Nanobody design against a Spiroplasma PTS EIIB domain

A phenylalanine, set in a helix just after a pair of glycines, is the landmark of this site on a PTS EIIB type-3 domain-containing protein from Spiroplasma. All structures and changes in binding described here come from computation, with nothing measured.

Target: MKKGLLTCSGGFSTTMMAQALDNITIPDGIKWDALGISAGGFSNDTFADYEIVLVSPQIRFRFNEIKKICDSKNIKCMQIDPKLYVATQAKQLYEEIKLELAK

Starting nanobody: EVQLVESGGGLVQPGGSLRLSCAASGRNFSRYIMGWFRQAPGKGRELVASISGDGRTTYYPDSVEGRFTISRDNAKRMVYLQMNSLRAEDTAVYYCAALDNSDPYDPEEYWGQGTQVTVSS

This is the structural model for those sequences.
């Protein structure tokens, strides 16, 4: 089972999104963790076990920081389009995730 | 600002039914996505149902699909969770939650204090 990481500030929207993604990605062998990183730090090890890291709109100001770490570890990293950051758009978000994974 | 108060929890036998209610205070209730979460001891909080502001779109995880039904009454500012065919693994504290994500960069979230549901013979 491969793992993706949804980075966020935490809460209702994050739980909804991770569960909605799990429902459609687990059959393809991908499970999602959620990690709140609003004000806290993270280390190079934070992302090490993941195939891809998603950056939620809530923490978009940290995207370049997270992207640099992911690039240094050859981990895929993308921002989530704000229009897709709802549970009912999980299928469309997964299409964008698949494009990022194929790079 | 929204305040949420759950009620309707209790002890029920396996196979039984229970209806949870959530009363919302505040304005613009119909703008919020409403959800029910549950948390069993030693486990993370799990979404078990959500419903759009206009009531037209619902979501359920596989673990409760076909057994749980969320509904809302915007005039009364109420959200309900009908739980049928209850199992021991449904035992948890159930939380009502409200989400306004019209600004996805800064969503508003509100949570109730929870109501205990216990399924045991």
């Amino acid at each position: 089972m491969k793992k993706g990481l949804l980075t966020c500030s935490g809460g209702f929207s994050t739980t909804m999104m991770a569960q909605a993604l799990d429902n459609i990605t687990i059959p393809d062998g991908i499970k999602w963790d959620a990690l709140g990183i609003s004000a806290g730090g993270f280390s190079n090890d934070t992302f090490a076990d993941y195939e891809i890291v998603l950056v939620s709109p809530q923490i978009r100001f940290r995207f370049n920081e997270i992207k640099k770490i992911c690039d240094s570890k050859n981990i895929k990293c993308m921002q989530i389009d704000p229009k897709l950051y709802v549970a009912t758009q999980a299928k469309q978000l997964y299409e964008e995730i698949k494009l990022e994974l194929a790079k | 600002e929204v305040q949420l108060v759950e009620s309707g929890g209790g002890l029920v036998q396996p196979g039984g039914s229970l209806r949870l209610s959530c009363a919302a205070s505040g304005r613009n209730f119909s703008r919020y996505i409403m959800g029910w979460f549950r948390q069993a001891p030693g486990k993370g909080r799990e979404l078990v149902a959500s419903i759009s502001g206009d009531g037209r779109t619902t979501y359920y995880p596989d673990s409760v699909e076909g057994r749980f039904t969320i509904s809302r009454d915007n005039a009364k500012r109420m959200v309900y969770l009908q739980m049928n065919s209850l199992r021991a693994e449904d035992t948890a504290v159930y939380y009502c939650a409200a989400l306004d994500n019209s600004d996805p960069y800064d969503p508003e979230e509100y949570w109730g204090q929870g109501t205990q549901v216990t399924v045991s013979s």

Numbering is sequential along each chain, without an antibody scheme. That phenylalanine, target F12, meets the binder's framework residues F37 and W111 and CDR3 residues A97, L99 and E109. Each mutant is built from and compared with the reference, the best design so far.

What happens with G35A/Y105L, in the binder's CDR1 and CDR3?

Result: predicted affinity falls. G35 grazed target F12, and Y105 lay against target P57, R60 and P82. Leucine lacks the ring and hydroxyl, while alanine adds bulk near F12. Either could matter, but the mutant has no reliable pose to examine.

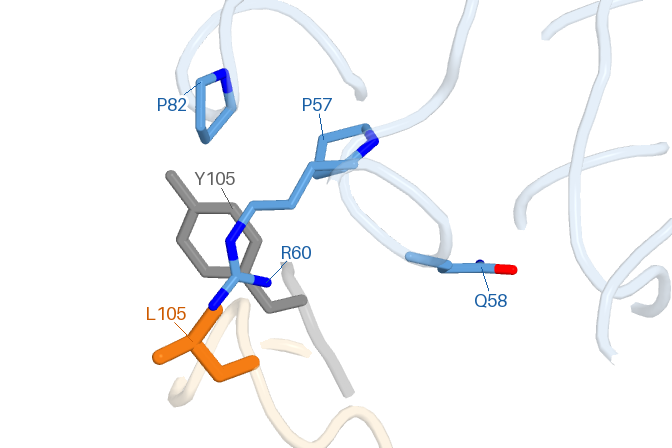
Y105L laid onto the reference pose near target P57, Q58, R60 and P82, with the old side chain gray, the new orange and target residues blue. These views use one predicted model apiece and draw its polar contacts as dashes; the text follows the consensus of the predictions, so the two can differ.

How does the binder fare with T57I/Y59M in CDR2?

Result: the pair is predicted to boost binding and becomes the reference. Y59 only skimmed target Q19, A20 and N23, whereas flexible M59 settles against Q19. I57 has no lasting contact, where threonine brushed target T88. Methionine's fit may help, though neither swap is tested alone.

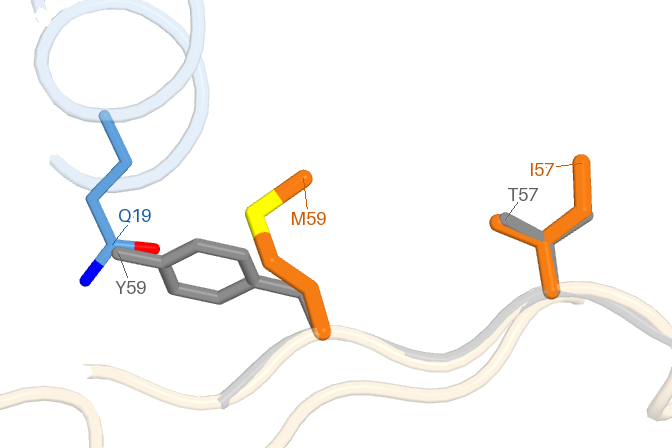
Y59M and T57I near target Q19, with the old binder laid onto the new pose.

What follows from I33H/G35S in CDR1, together with M59Y?

Result: predicted affinity rises, and all three swaps carry forward. The pose shifts. Binder I33 touched target F12 and M16; H33 instead meets V86 and T88, hydrogen bonding to T88 as isoleucine's side chain cannot. S35 grazes target M16, and Y59 leaves Q19 for A20, A87 and T88. Binder F37 trades target T15 for M16, and the backbone of binder R45 bonds to Q19. Since leaving tyrosine and returning to it both accompany gains, its value probably depends on its neighbours.

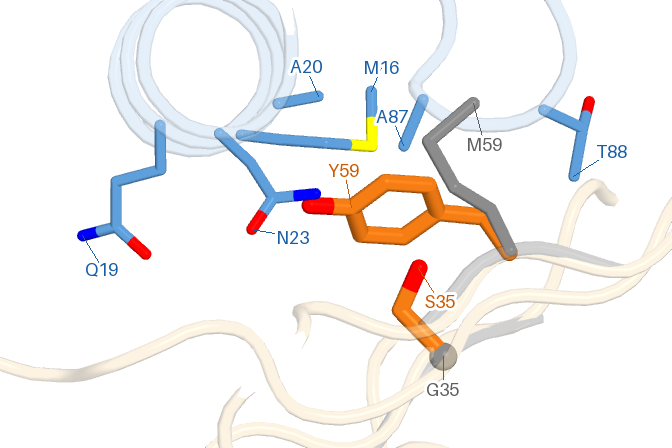
M59Y and G35S near target M16, Q19, A20, N23, A87 and T88, with the old binder laid onto the new pose.

What does Y59F/L99G do?

Result: it is predicted to destabilize the complex severely, and no dependable pose emerges. Binder Y59 loses only its hydroxyl, but glycine removes the whole side chain that L99 laid against target F12, S13 and M16. That lost hydrophobic cover seems the likelier cause.

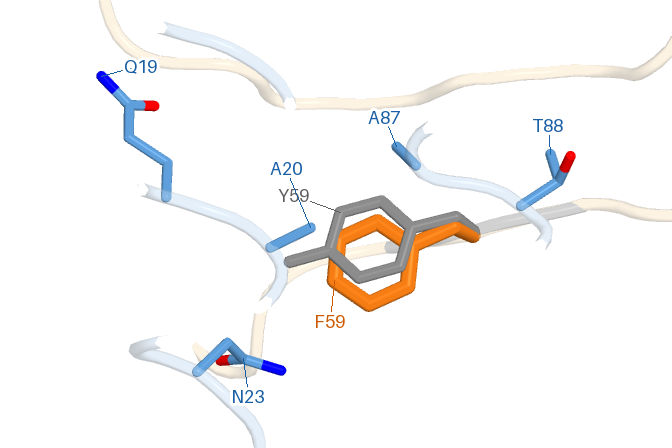
Y59F laid onto the reference pose, near target Q19, A20, N23, A87 and T88.

And T58Q/Y110V, in CDR2 and CDR3?

Result: these swaps are expected to enhance affinity, and both join the reference. Before and after, binder position 58 just brushes target T88 and position 110 just brushes F12. The contacts do not explain the gain.

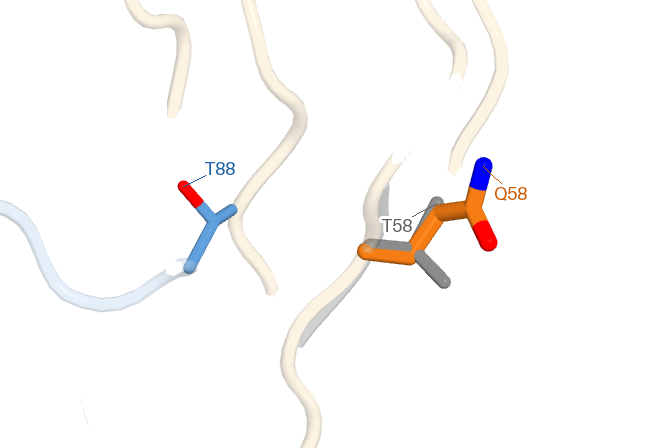
T58Q beside target T88.

What if two binder side chains shrink, in I57S/E109D?

Result: predicted affinity decreases. S57 still touches target T88. E109 lay against target G11 and F12, hydrogen bonding to the backbone of F12 and S13 and to the S13 side chain. D109 keeps only the F12 interactions, and binder Y105 loses a hydrogen bond to target R60. Exposed backbone NH groups at the start of a helix welcome a carboxylate, and aspartate may be too short to reach them fully.

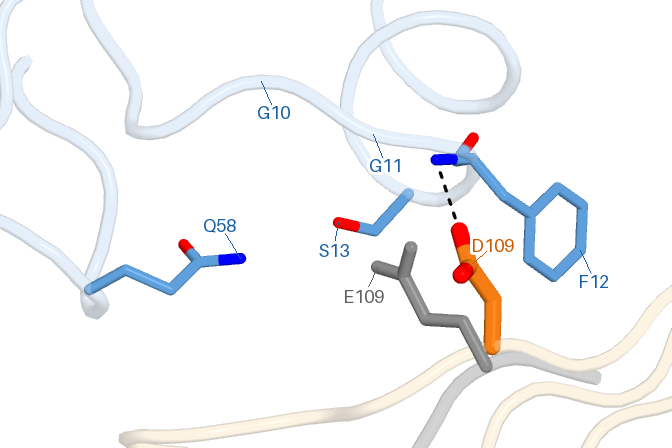
E109D near target G10, G11, F12, S13 and Q58.

Where does S35G/I57T/Q58T, a return to three starting residues, lead?

Result: predicted affinity falls sharply. The pose moves, and neither threonine keeps the contact its predecessor had with target T88. G35 grazes target F12 instead of M16. Binder H33, F37 and R45 lose their respective holds on target V86, M16 and Q19. These marginal positions may help set how the whole binder sits.

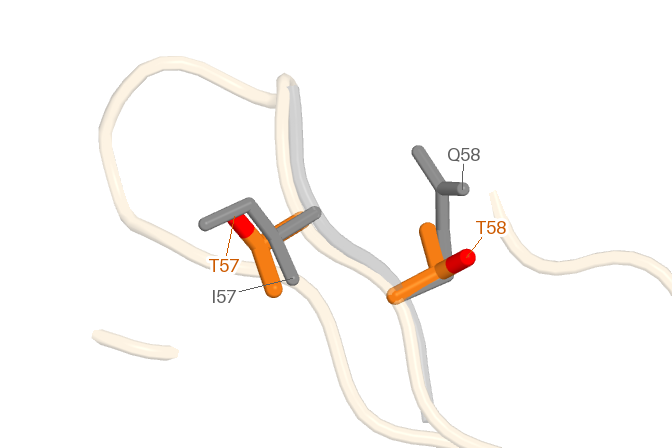
I57T and Q58T, with the old binder laid onto the new pose and no target residue close enough to draw.

How is S50T/L99M/Y105I received?

Result: the trio is predicted to diminish binding greatly, leaving the pose uncertain. Binder S50, in CDR2, sat lightly by target M16, A87 and T88, and L99 rested against F12 and S13. Both change shape, while isoleucine cannot make Y105's hydrogen bond to target R60. The blame cannot be divided.

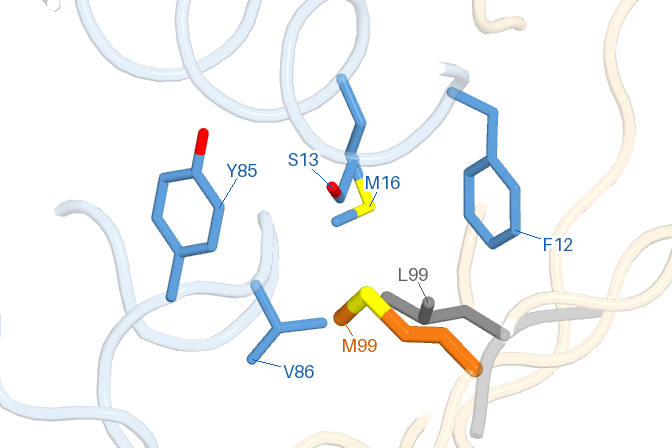
L99M near target F12, S13, M16, Y85 and V86.

What comes of N28T/I57T/Y105E?

Result: the mutant is predicted to stabilize the complex and becomes the reference. Binder E105 forms a salt bridge with target R60, replacing tyrosine's hydrogen bond and packing, and binder E109 gains a hydrogen bond to target Q58. Position 28 has no lasting target contact either way, and T57 touches T88 as isoleucine did. Charge pairing is the most plausible explanation, though it is not isolated.

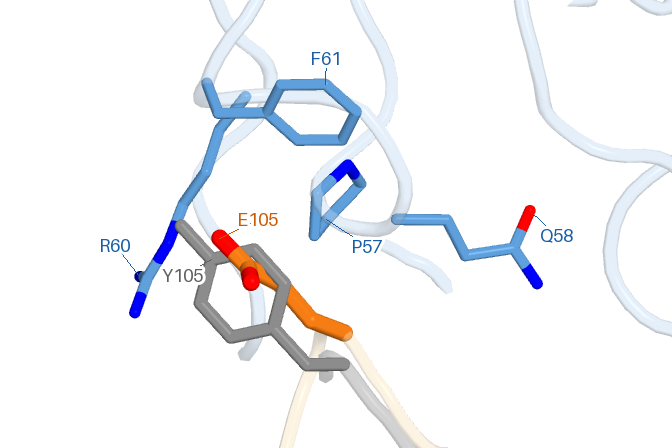
Y105E near target P57, Q58, R60 and F61.

What is the effect of S52T/A97S, each adding just one heavy atom?

Result: predicted affinity drops steeply. Binder T52 presses on target T88, which serine only skimmed, and S97 touches F12 as alanine did. The contacts show no loss. A hydroxyl may be costly to bury beside that ring, or threonine may crowd T88.

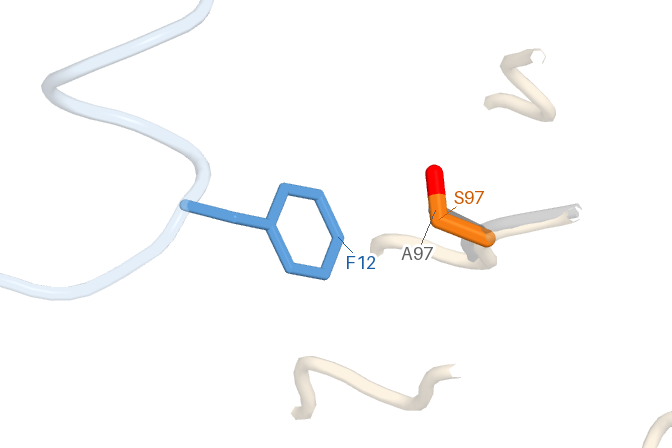
A97S beside target F12.

What about S50N/P107L?

Result: this pair is expected to reduce affinity. Binder N50 reaches further than serine and hydrogen bonds to the backbone of target A87 and T88. L107 touches target Q58 as proline did, but binder E109 loses its bond to that glutamine. New hydrogen bonds do not guarantee a gain, and losing proline may loosen CDR3.

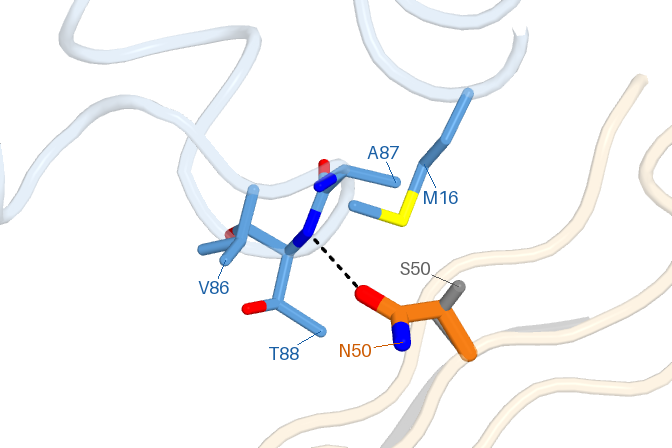
S50N near target M16, V86, A87 and T88.

How does H33G/N101K/P104V compare?

Result: a large decrease in affinity is predicted, with no trustworthy pose. Glycine removes the binder ring that met target V86, and valine replaces a rigid proline seated against target P57 and P82. Lysine adds length and charge where N101 grazed target P82, Y85 and V86. Any of these could contribute.

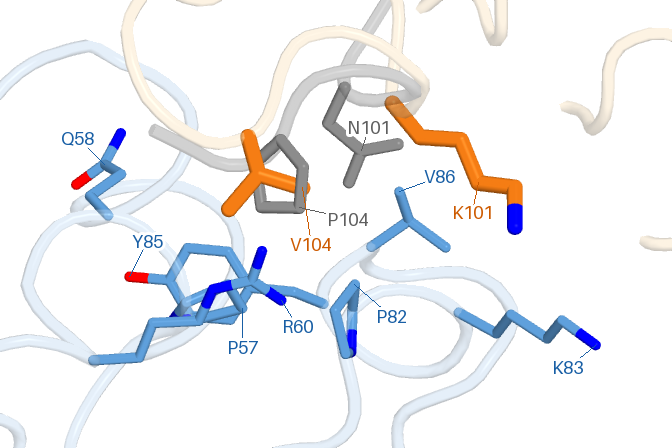
P104V and N101K laid onto the reference pose, near target P57, Q58, R60, P82, K83, Y85 and V86.

What happens with two leucines, S50L/A97L?

Result: the swaps are predicted to diminish binding drastically, and the pose is unresolved. Binder A97 already touched target F12, and S50 lay close to M16, A87 and T88. Leucine could add hydrophobic contact, but there may be no room for it.

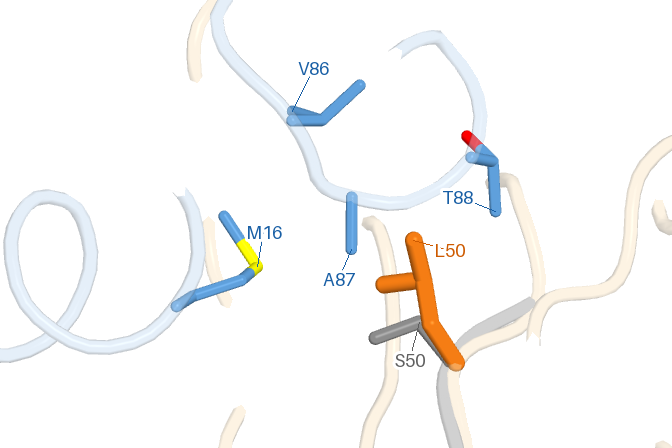
S50L laid onto the reference pose, near target M16, V86, A87 and T88.

What if two CDR3 prolines are exchanged, in P104K/P107L?

Result: predicted affinity falls. Binder L107 keeps target Q58 and adds Y85, but K104 has no steady partner, where proline nestled against target P57 and P82. A long, charged side chain seems a poor match for those nonpolar rings, and the loop may also become floppier.

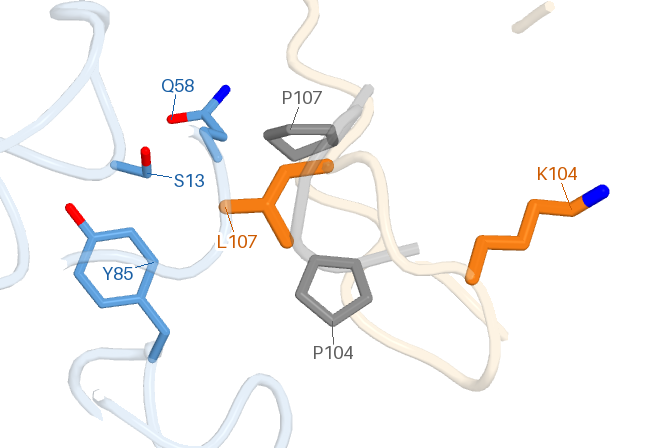
P104K and P107L near target S13, Q58 and Y85, with the old binder laid onto the new pose.

How does S50F/Y59F/E105V turn out?

Result: it is predicted to destabilize the complex strongly, without a credible pose. Valine cannot form binder E105's salt bridge to target R60. F50 puts a large ring where serine sat by target M16, and F59 drops the hydroxyl from a residue spanning target A20, N23, A87 and T88. Lost charge pairing and crowding are both plausible.

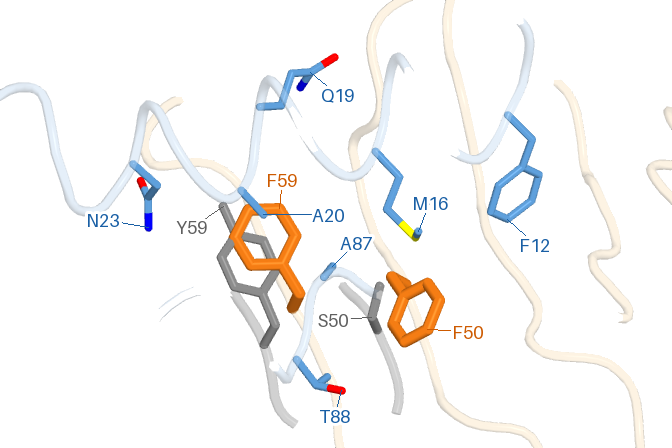
Y59F and S50F near target F12, M16, Q19, A20, N23, A87 and T88.

What does S50M/A98V/L99R bring?

Result: predicted affinity decreases greatly, and the binder cannot be placed reliably. Arginine brings a charge where L99 covered target F12 and S13. Binder positions 98, beside F12, and 50, beside M16, both grow. Buried charge or excess bulk could be responsible.

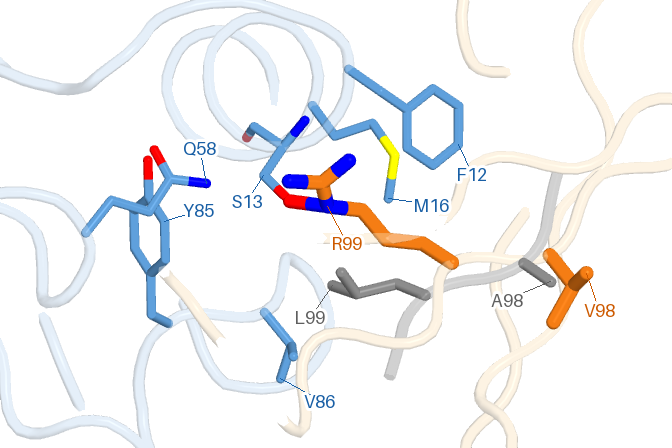
L99R and A98V near target F12, S13, M16, Q58, Y85 and V86.

And H33I/V110Y, which restores two starting residues?

Result: it is expected to reduce affinity substantially. Binder I33 touches target V86 as histidine did, and Y110 grazes F12 as valine did. Binder E109 loses its hydrogen bond to target Q58, but the contacts otherwise say little about so large a fall.

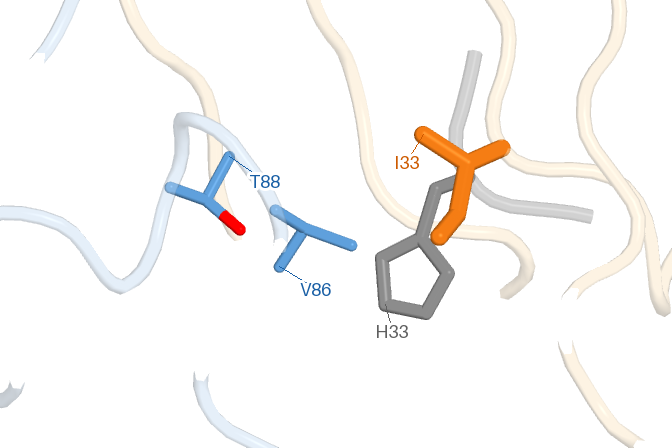
H33I near target V86 and T88.

The best design is therefore the reference reached with N28T/I57T/Y105E. It differs from the start by N28T/I33H/G35S/T58Q/Y105E/Y110V, has a confidently modelled interface, and is predicted to bind far better.

Final nanobody: EVQLVESGGGLVQPGGSLRLSCAASGRTFSRYHMSWFRQAPGKGRELVASISGDGRTQYYPDSVEGRFTISRDNAKRMVYLQMNSLRAEDTAVYYCAALDNSDPEDPEEVWGQGTQVTVSS

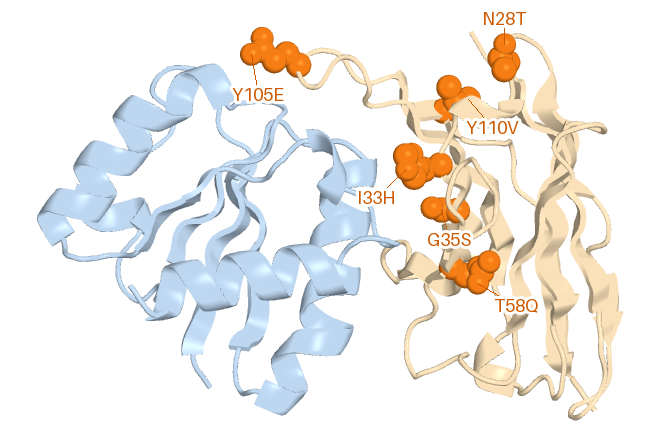
The whole final complex, with the target pale blue, the binder pale orange and side chains that differ from the start as orange spheres.

What does this target want from a binder? The predictions favor a close, largely nonpolar enclosure of target F12 by binder F37, A97, L99 and W111, with F37 and L47 covering target M16. They favor acidic side chains at two places: binder E109, long enough to bond with target F12, S13 and Q58, and binder E105, paired with target R60. Compact prolines suit binder position 104, against target P57 and P82, and position 107, against target Q58.

Elsewhere, binder H33 meets target V86, T57 meets T88, and the Y59 ring spans A20, N23, A87 and T88. Binder backbone bonds link R45 and L47 to target Q19, and D62 to N23. Binder S35, Q58 and V110 appear worth keeping despite their faint contacts.

The predictions argue against enlarging binder S50, changing A97 or L99, shortening E109, replacing those prolines, or putting an aliphatic side chain at 105. Because every mutant combines swaps, these preferences are inferences from the overall pattern.